User: The target is a DUF5615 domain-containing protein from Halobacteria.

Target sequence: MRVLADEHIPPAYVSALRGEGHDIVTVGDEIALGAEDTTLLAYARETDRVILSEDTDFRGADPERKVGDHPGVLACDTAATPGEIATAVRRIEAFADGLMGTVFFVPGNWL

Starting nanobody sequence: QVQLVESGGGLVQPGRSLRLSCAASGYAVGYYTMAWYRQAPGKQRELVASINYRGSPDYADSVKGRFTISRDNGKNTVYLQMNSLKPEDTAVYYCNVRRGRYWGQGTQVTVSS

In silico complex, binder last:
């Protein structure tokens, strides 16, 4: 899975997902830290990446942006272990019917 | 909707210069790592130059010292100054966010006698 992780995602989660072969880009690498949701969404769309974040709503202040106009969001519970996150993401990739415009809670019911 | 429009290409003799422009709309180029890519007929698209959101440039070895990437955030535009052009630089040049997956028409650069 191709993923954009926001700046609040624990590094251990990024490492676990990369260890399973996911392609992870982080905010601060390709995008300015503290960038607004509209900036993150534009990058996610242009690079075909699902957003990994604790936040479920990426509308921001852009009046032309619509709810659900995103490549997919993995709404992450940072109390989970890295292994639980990696398992849930693997199962979402294997069994979900596309991710476009959808919010998945991670690990949620995917363990 | 993001749009990127490349311009400034043309037919030039070896040793001459061109300046390419990339006008962006739908997002502010200053928040991203922006890049120029090129694709010659029958070859894979390759990264030529990038400029990160802090303004630090990076170059492919084949163009280092000859090409300069820059940006003007006020005009929301990225530039590629291409000096000492060689026939090997002949390609369609594309602008994008680094690791972007969606491409515009590009601008043709042809270096020939």
């Amino acid at each position: 899975m191709r993923v954009l992780a926001d700046e609040h995602i624990p590094p251990a989660y990024v490492s676990a997902l990369r260890g399973e072969g996911h392609d992870i880009v982080t905010v601060g690498d390709e995008i300015a830290l503290g960038a607004e949701d509209t900036t993150l969404l534009a990058y996610a769309r242009e690079t075909d990446r699902v957003i990994l974040s604790e936040d479920t709503d990426f509308r921001g202040a852009d009046p032309e942006r619509k709810v659900g106009d995103h490549p997919g969001v993995l709404a992450c519970d940072t109390a989970a272990t890295p292994g639980e996150i990696a398992t849930a993401v693997r199962r979402i990739e294997a069994f979900a019917d596309g991710l476009m415009g959808t919010v998945f809670f991670v690990p949620g019911n995917w363990l | 909707q993001v749009q990127l429009v490349e311009s400034g290409g043309g037919l030039v003799q070896p040793g001459r210069s061109l300046r390419l422009s990339c006008a962006a709309s739908g997002y502010a180029v200053g928040y991203y790592t922006m890049a120029w890519y090129r694709q010659a007929p029958g070859k894979q698209r390759e990264l030529v130059a990038s400029i990160n959101y802090r303004g630090s440039p990076d170059y492919a070895d084949s163009v280092k010292g000859r090409f300069t990437i820059s940006r003007d955030n006020g005009k929301n535009t990225v530039y590629l100054q291409m000096n000492s052009l060689k026939p090997e630089d002949t390609a369609v040049y594309y602008c994008n966010v680094r690791r972007g997956r969606y491409w515009g028409q590009g601008t043709q650069v042809t270096v020939s006698s």

Expert: All structures and binding effects here are computed predictions, not measurements.

User: In the first trial, does the binder substitution R101D tend to improve or spoil binding?

Expert: It is predicted to spoil it badly, so the starting design remains the incumbent, the best so far. In CDR3, R101 rests against target T47 and the like-charged R2, and its backbone hydrogen-bonds to that of E46. Aspartate keeps the T47 and E46 contacts and forms a salt bridge with R2, but lies near the target's negative D48. That repulsion, or the loss of a long side chain, may outweigh the new pairing.

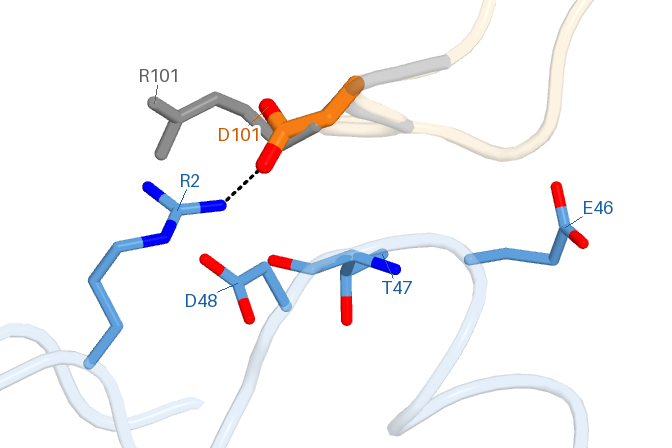
R101D, with the old side chain in gray, the new one in orange, and target R2, E46, T47 and D48 in blue. In every panel, a dashed line is a polar contact in that particular model; some don't hold up in repeat predictions, and the text doesn't count them.

User: What's the binding outcome of Y53M?

Expert: A large predicted reduction. In CDR2, Y53 lies against target G28, I31 and A32 and hydrogen-bonds to the G28 backbone. The variant cannot be placed reliably on the target, so its contacts are unknown, but flexible methionine may be a poor stand-in for a flat ring on this loop.

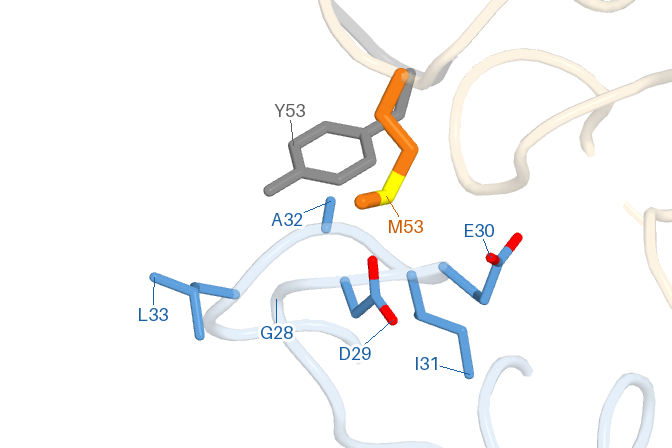
Y53M laid onto the incumbent's pose, with target residues G28 through L33.

User: How's binding affected by Y32D?

Expert: Very negatively, by prediction. Y32, in CDR1, nestles against target I31, T39 and Y43 and hydrogen-bonds to the T39 backbone. No dependable arrangement emerges with aspartate, plausibly because burying a charge in this largely hydrophobic patch is costly.

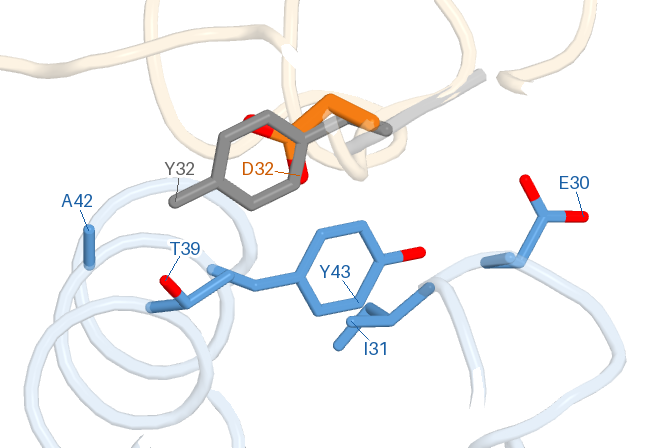
Y32D overlaid on the incumbent's pose, near target I31, T39 and Y43.

User: Is binding gained or reduced with Y32S?

Expert: Reduced, and sharply, in the prediction. The binder's placement is again uncertain. Serine is uncharged, so charge alone cannot explain both results. A small polar side chain probably leaves target I31 and Y43 without the cover that tyrosine provides.

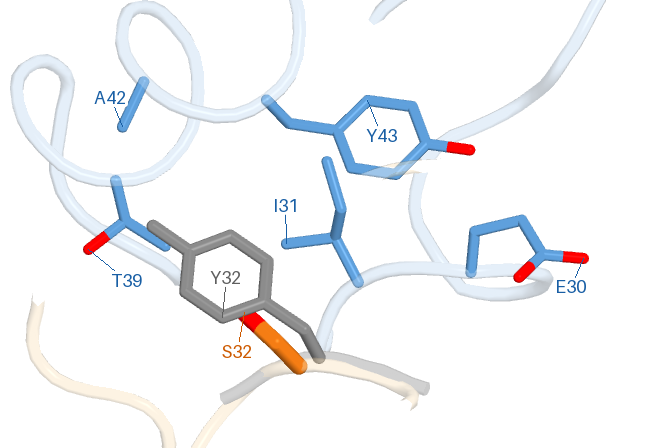
Y32S superimposed on the incumbent's pose, beside target I31, T39 and Y43.

User: Could you tell me whether Y31S tends to improve or spoil binding?

Expert: It is expected to spoil it considerably. Y31 in CDR1 touches target A32 and T39 and shares a backbone hydrogen bond with A32. Serine could make that bond in principle, yet no convincing complex forms, suggesting that the ring helps hold the backbone in place.

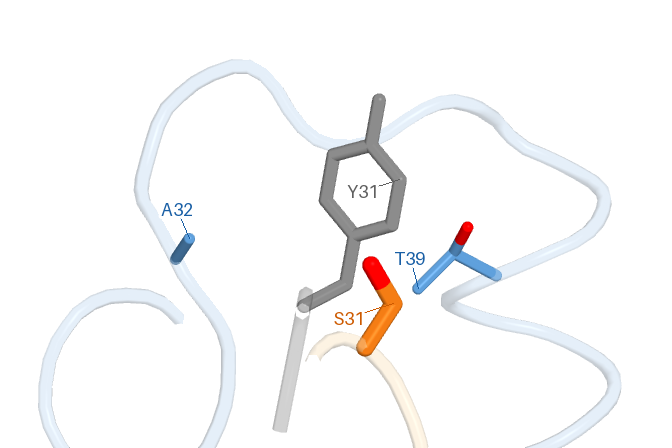
Y31S, shown with target A32 and T39.

User: What's the outcome of T33Y/R98F/Y102K?

Expert: A steep reduction in predicted binding. In CDR1, T33 makes a backbone hydrogen bond with target E30. In CDR3, R98 forms a salt bridge with E30 and a backbone hydrogen bond to Y43, while Y102 leans on target R45 and E46. The variant has no trustworthy pose, and this trial cannot separate the effects of the substitutions.

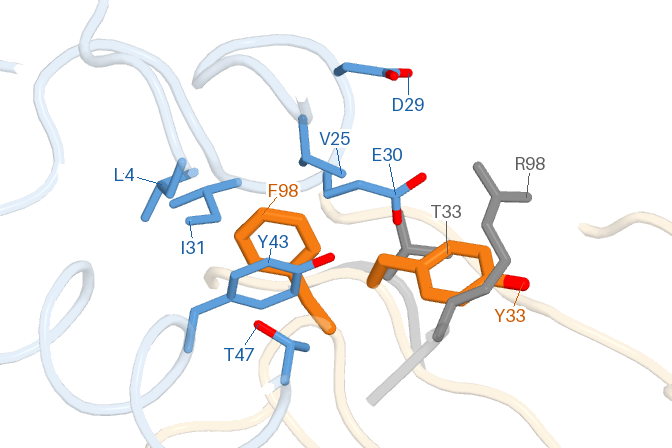
R98F and T33Y laid onto the incumbent's pose, with target residues including E30, I31 and Y43.

User: How's binding affected by Y27G/Y32E/V97T?

Expert: Negatively, by a wide computed margin. Y27 in CDR1 contacts target A42, while Y32 and the CDR3 residue V97 both meet target Y43. The substitutions remove rings, add a charge and make the valine position polar, and where the binder then sits is unclear. Y32E echoes the unfavorable Y32D, but cannot take the blame alone.

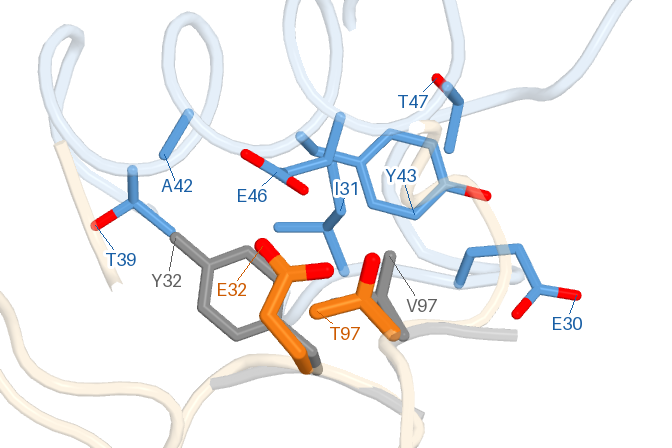
Y32E and V97T overlaid on the incumbent's pose, near target I31, T39, A42 and Y43.

User: Is binding gained or reduced with G100T?

Expert: Predicted binding is greatly reduced. G100 in CDR3 only grazes target E46 and T47, and the variant cannot be positioned with confidence, so contacts don't explain this. Glycine may allow a backbone turn or a close approach that branched threonine cannot.

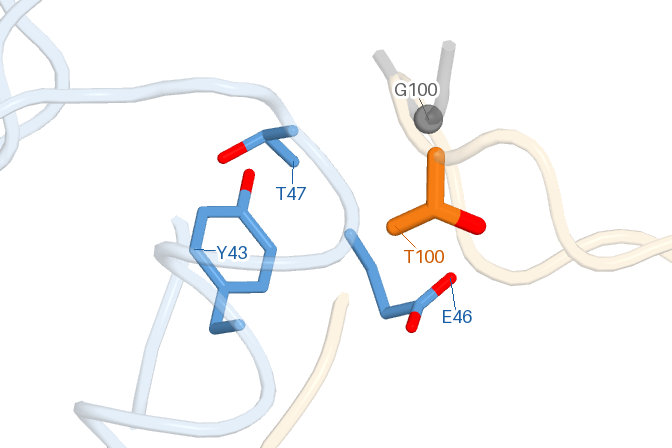
G100T beside target Y43, E46 and T47.

User: Does R98F on its own tend to improve or spoil binding?

Expert: It spoils modelled binding severely, even without T33Y and Y102K. Phenylalanine cannot reproduce arginine's salt bridge to target E30, and its rigid ring may fit badly where a flexible, charged chain sits. With no reliable structure for the variant, charge and shape cannot be told apart.

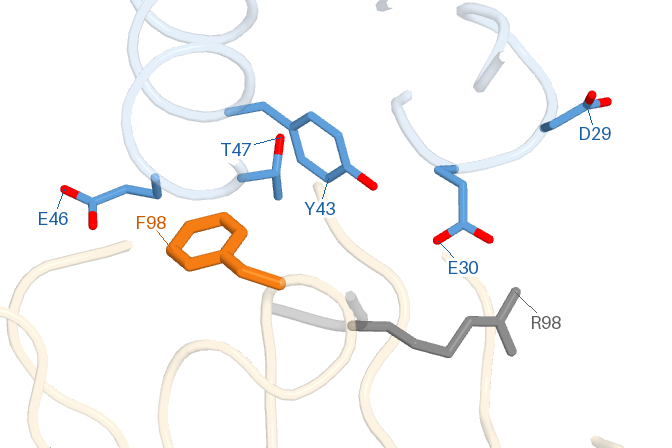
R98F with target D29, E30, Y43, E46 and T47.

User: What's the binding outcome of Y102G?

Expert: A major reduction is predicted. Y102 lies along R45 and E46 on the target helix, and with glycine the binding geometry is unresolved. Removing the side chain presumably sacrifices that contact, and it may also loosen the end of CDR3.

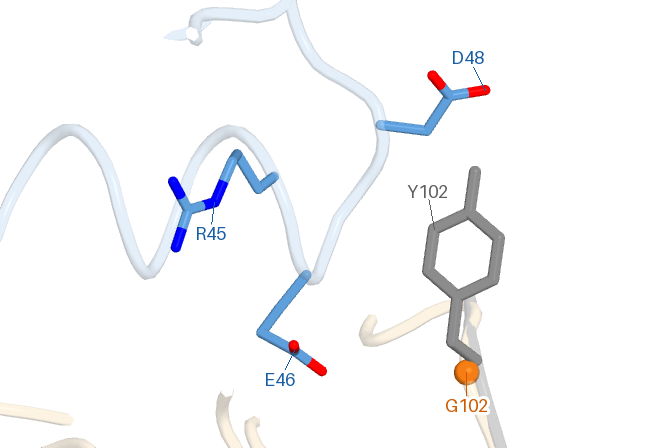
Y102G next to target R45, E46 and D48.

User: How's binding affected by R98I/R101Y/Y102H?

Expert: Very negatively, as computed. This replaces the CDR3 side chains that meet target E30, R2, T47, R45 and E46, and no credible pose results. Losing both arginines may be costly beside an acidic surface, but no single substitution is isolated here.

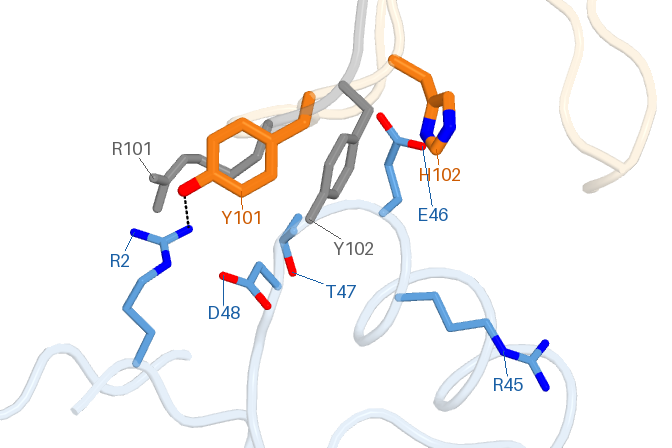
R101Y and Y102H, with target R2 and R45 through D48.

User: Is binding gained or reduced with Y27R?

Expert: Heavily reduced, according to the prediction, so the starting design is still the incumbent. Y27 covers the small, nonpolar A42 on the target helix. Arginine's contacts cannot be established, but its charged tip probably suits that spot less well than a ring does.

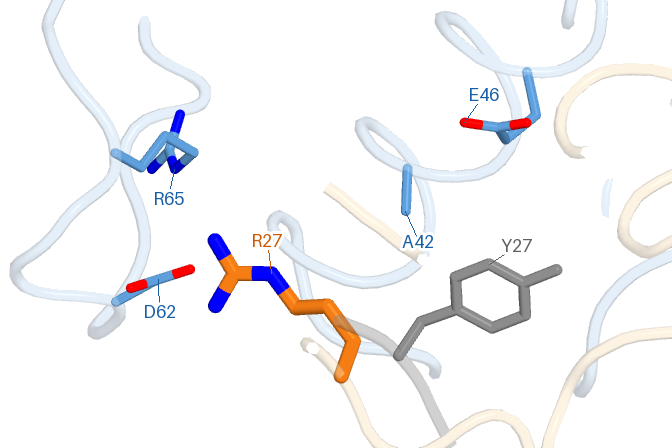
Y27R laid onto the incumbent's pose, with target A42, E46, D62 and R65.

User: Could you tell me whether R99T tends to improve or spoil binding?

Expert: It is predicted to improve it, and this variant becomes the incumbent. In CDR3, R99 touches target V25 and forms a salt bridge with E30. Threonine gives those up and instead hydrogen-bonds to target Y43 and R49, with a backbone hydrogen bond to R2. Binder R101 also comes to rest against target D48. A compact polar residue seems to seat this loop better than a long charged one.

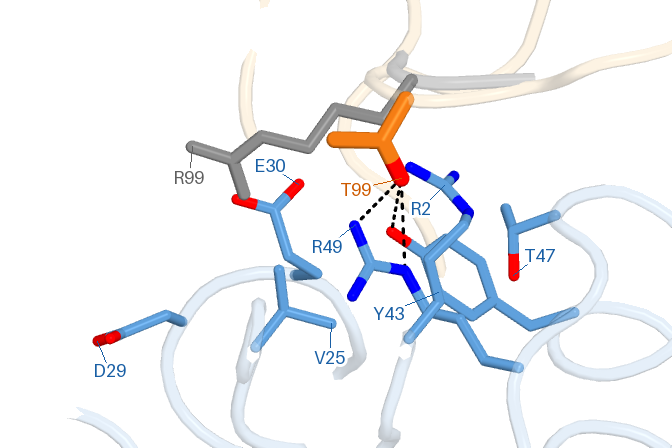
R99T among target R2, V25, E30, Y43 and R49.

User: With R99T carried forward, what's the binding outcome of Y32L?

Expert: A predicted improvement, making Y32L/R99T the incumbent. Leucine keeps the contacts with target I31, T39 and Y43 without tyrosine's hydrogen bond to T39. Given the aspartate and serine results, hydrophobic bulk appears to be what matters here.

The neighbors adjust too. Target T39 gains contact with binder Y27 and a backbone hydrogen bond with binder A28, while losing touch with Y31. Binder R98 and T99 lose their hydrogen bonds to target Y43, so those look dispensable.

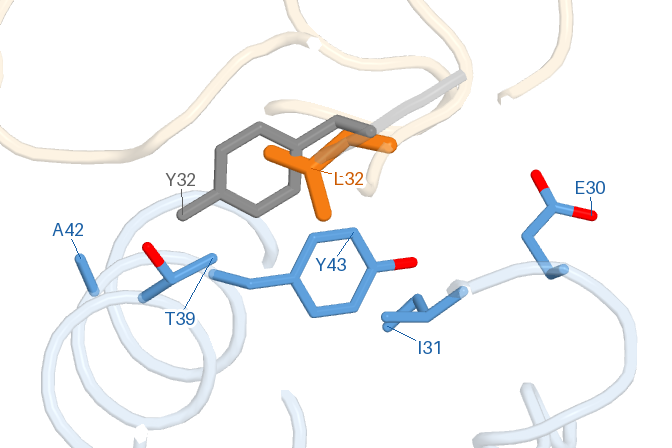
Y32L with target E30, I31, T39, A42 and Y43.

User: How's binding affected by adding G30E/T33P/R101M?

Expert: Positively, in the prediction, and all three join the incumbent. In CDR1, binder position 30 has no persistent target contact before or after. T33 by now only brushes target E30, and proline just skims E30 and I31.

Methionine at 101 preserves the backbone hydrogen bond with target E46 and the contacts with T47 and D48. It gives up a salt bridge that arginine has by this stage with D48, but also removes a positive charge beside target R2. Elsewhere, binder Y53 loses its hydrogen bond to target G28, and binder R98 its salt bridge to target E30. Less repulsion or a loop stiffened by proline could explain the gain, but no substitution can be credited individually.

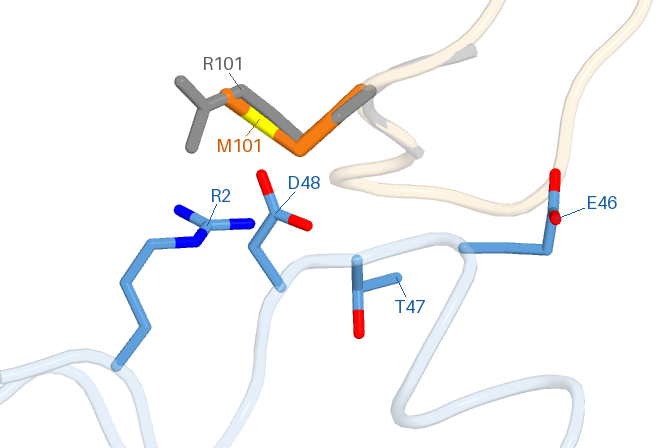
R101M beside target R2, E46, T47 and D48.

User: Is binding gained or reduced with Y27W?

Expert: Modelled binding is reduced, so the incumbent stands. Y27 now lies against target T39, A42 and E46. Tryptophan retains these and reaches Y43, while binder V2 picks up target A42 and binder Y31 picks up target L33. The added contacts don't explain the decline, though the larger ring may fit less comfortably.

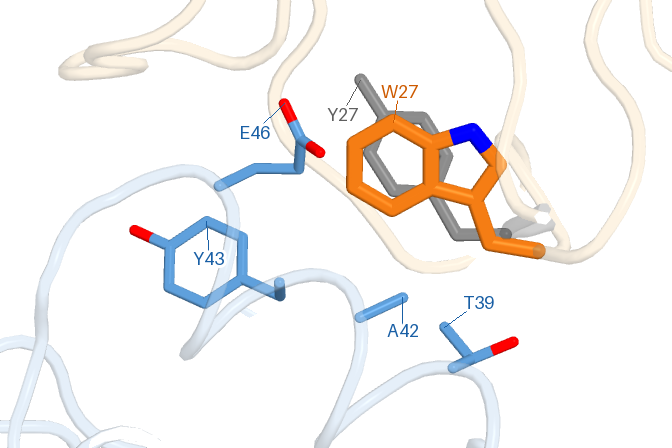
Y27W with target T39, A42, Y43 and E46.

User: Which design is best overall?

Expert: The one carrying G30E/Y32L/T33P/R99T/R101M, which is predicted to bind far better than the start and has a confidently modelled interface.

Final sequence: QVQLVESGGGLVQPGRSLRLSCAASGYAVEYLPMAWYRQAPGKQRELVASINYRGSPDYADSVKGRFTISRDNGKNTVYLQMNSLKPEDTAVYYCNVRTGMYWGQGTQVTVSS

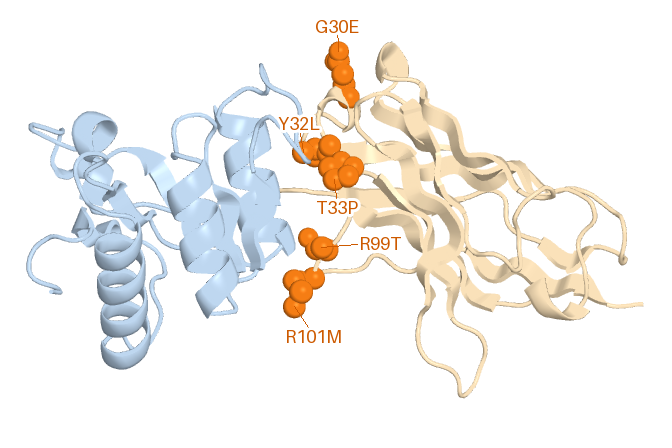
The whole final complex, with the target in pale blue, the binder in pale orange, and side chains that differ from the start as orange spheres.

User: What does this target want from a binder?

Expert: The predictions favor hydrophobic cover over the target's I31 and A32 loop and the helix face bearing T39, A42 and Y43. The binder supplies it with leucine at 32, valine at 97 and tyrosines at 27, 31 and 53, supported by backbone hydrogen bonds from A28 and Y31.

In CDR3, they favor a small polar residue at 99, where threonine hydrogen-bonds with target R2 and R49, and tyrosine at 102, which in the final design rests on target E46 and hydrogen-bonds to D48. Uncharged methionine at 101 fits against target T47 and D48, although its support comes only from a combined trial. Binder R98 and G100 are worth keeping even though neither is prominent in the final contacts.

The predictions disfavor small polar or acidic residues at binder position 32, aspartate at 101, phenylalanine at 98, threonine at 100, and every replacement tried for the tyrosines at 27, 31, 53 and 102. On this surface, they appear to favor a well-fitting side chain over an extra salt bridge or a larger ring.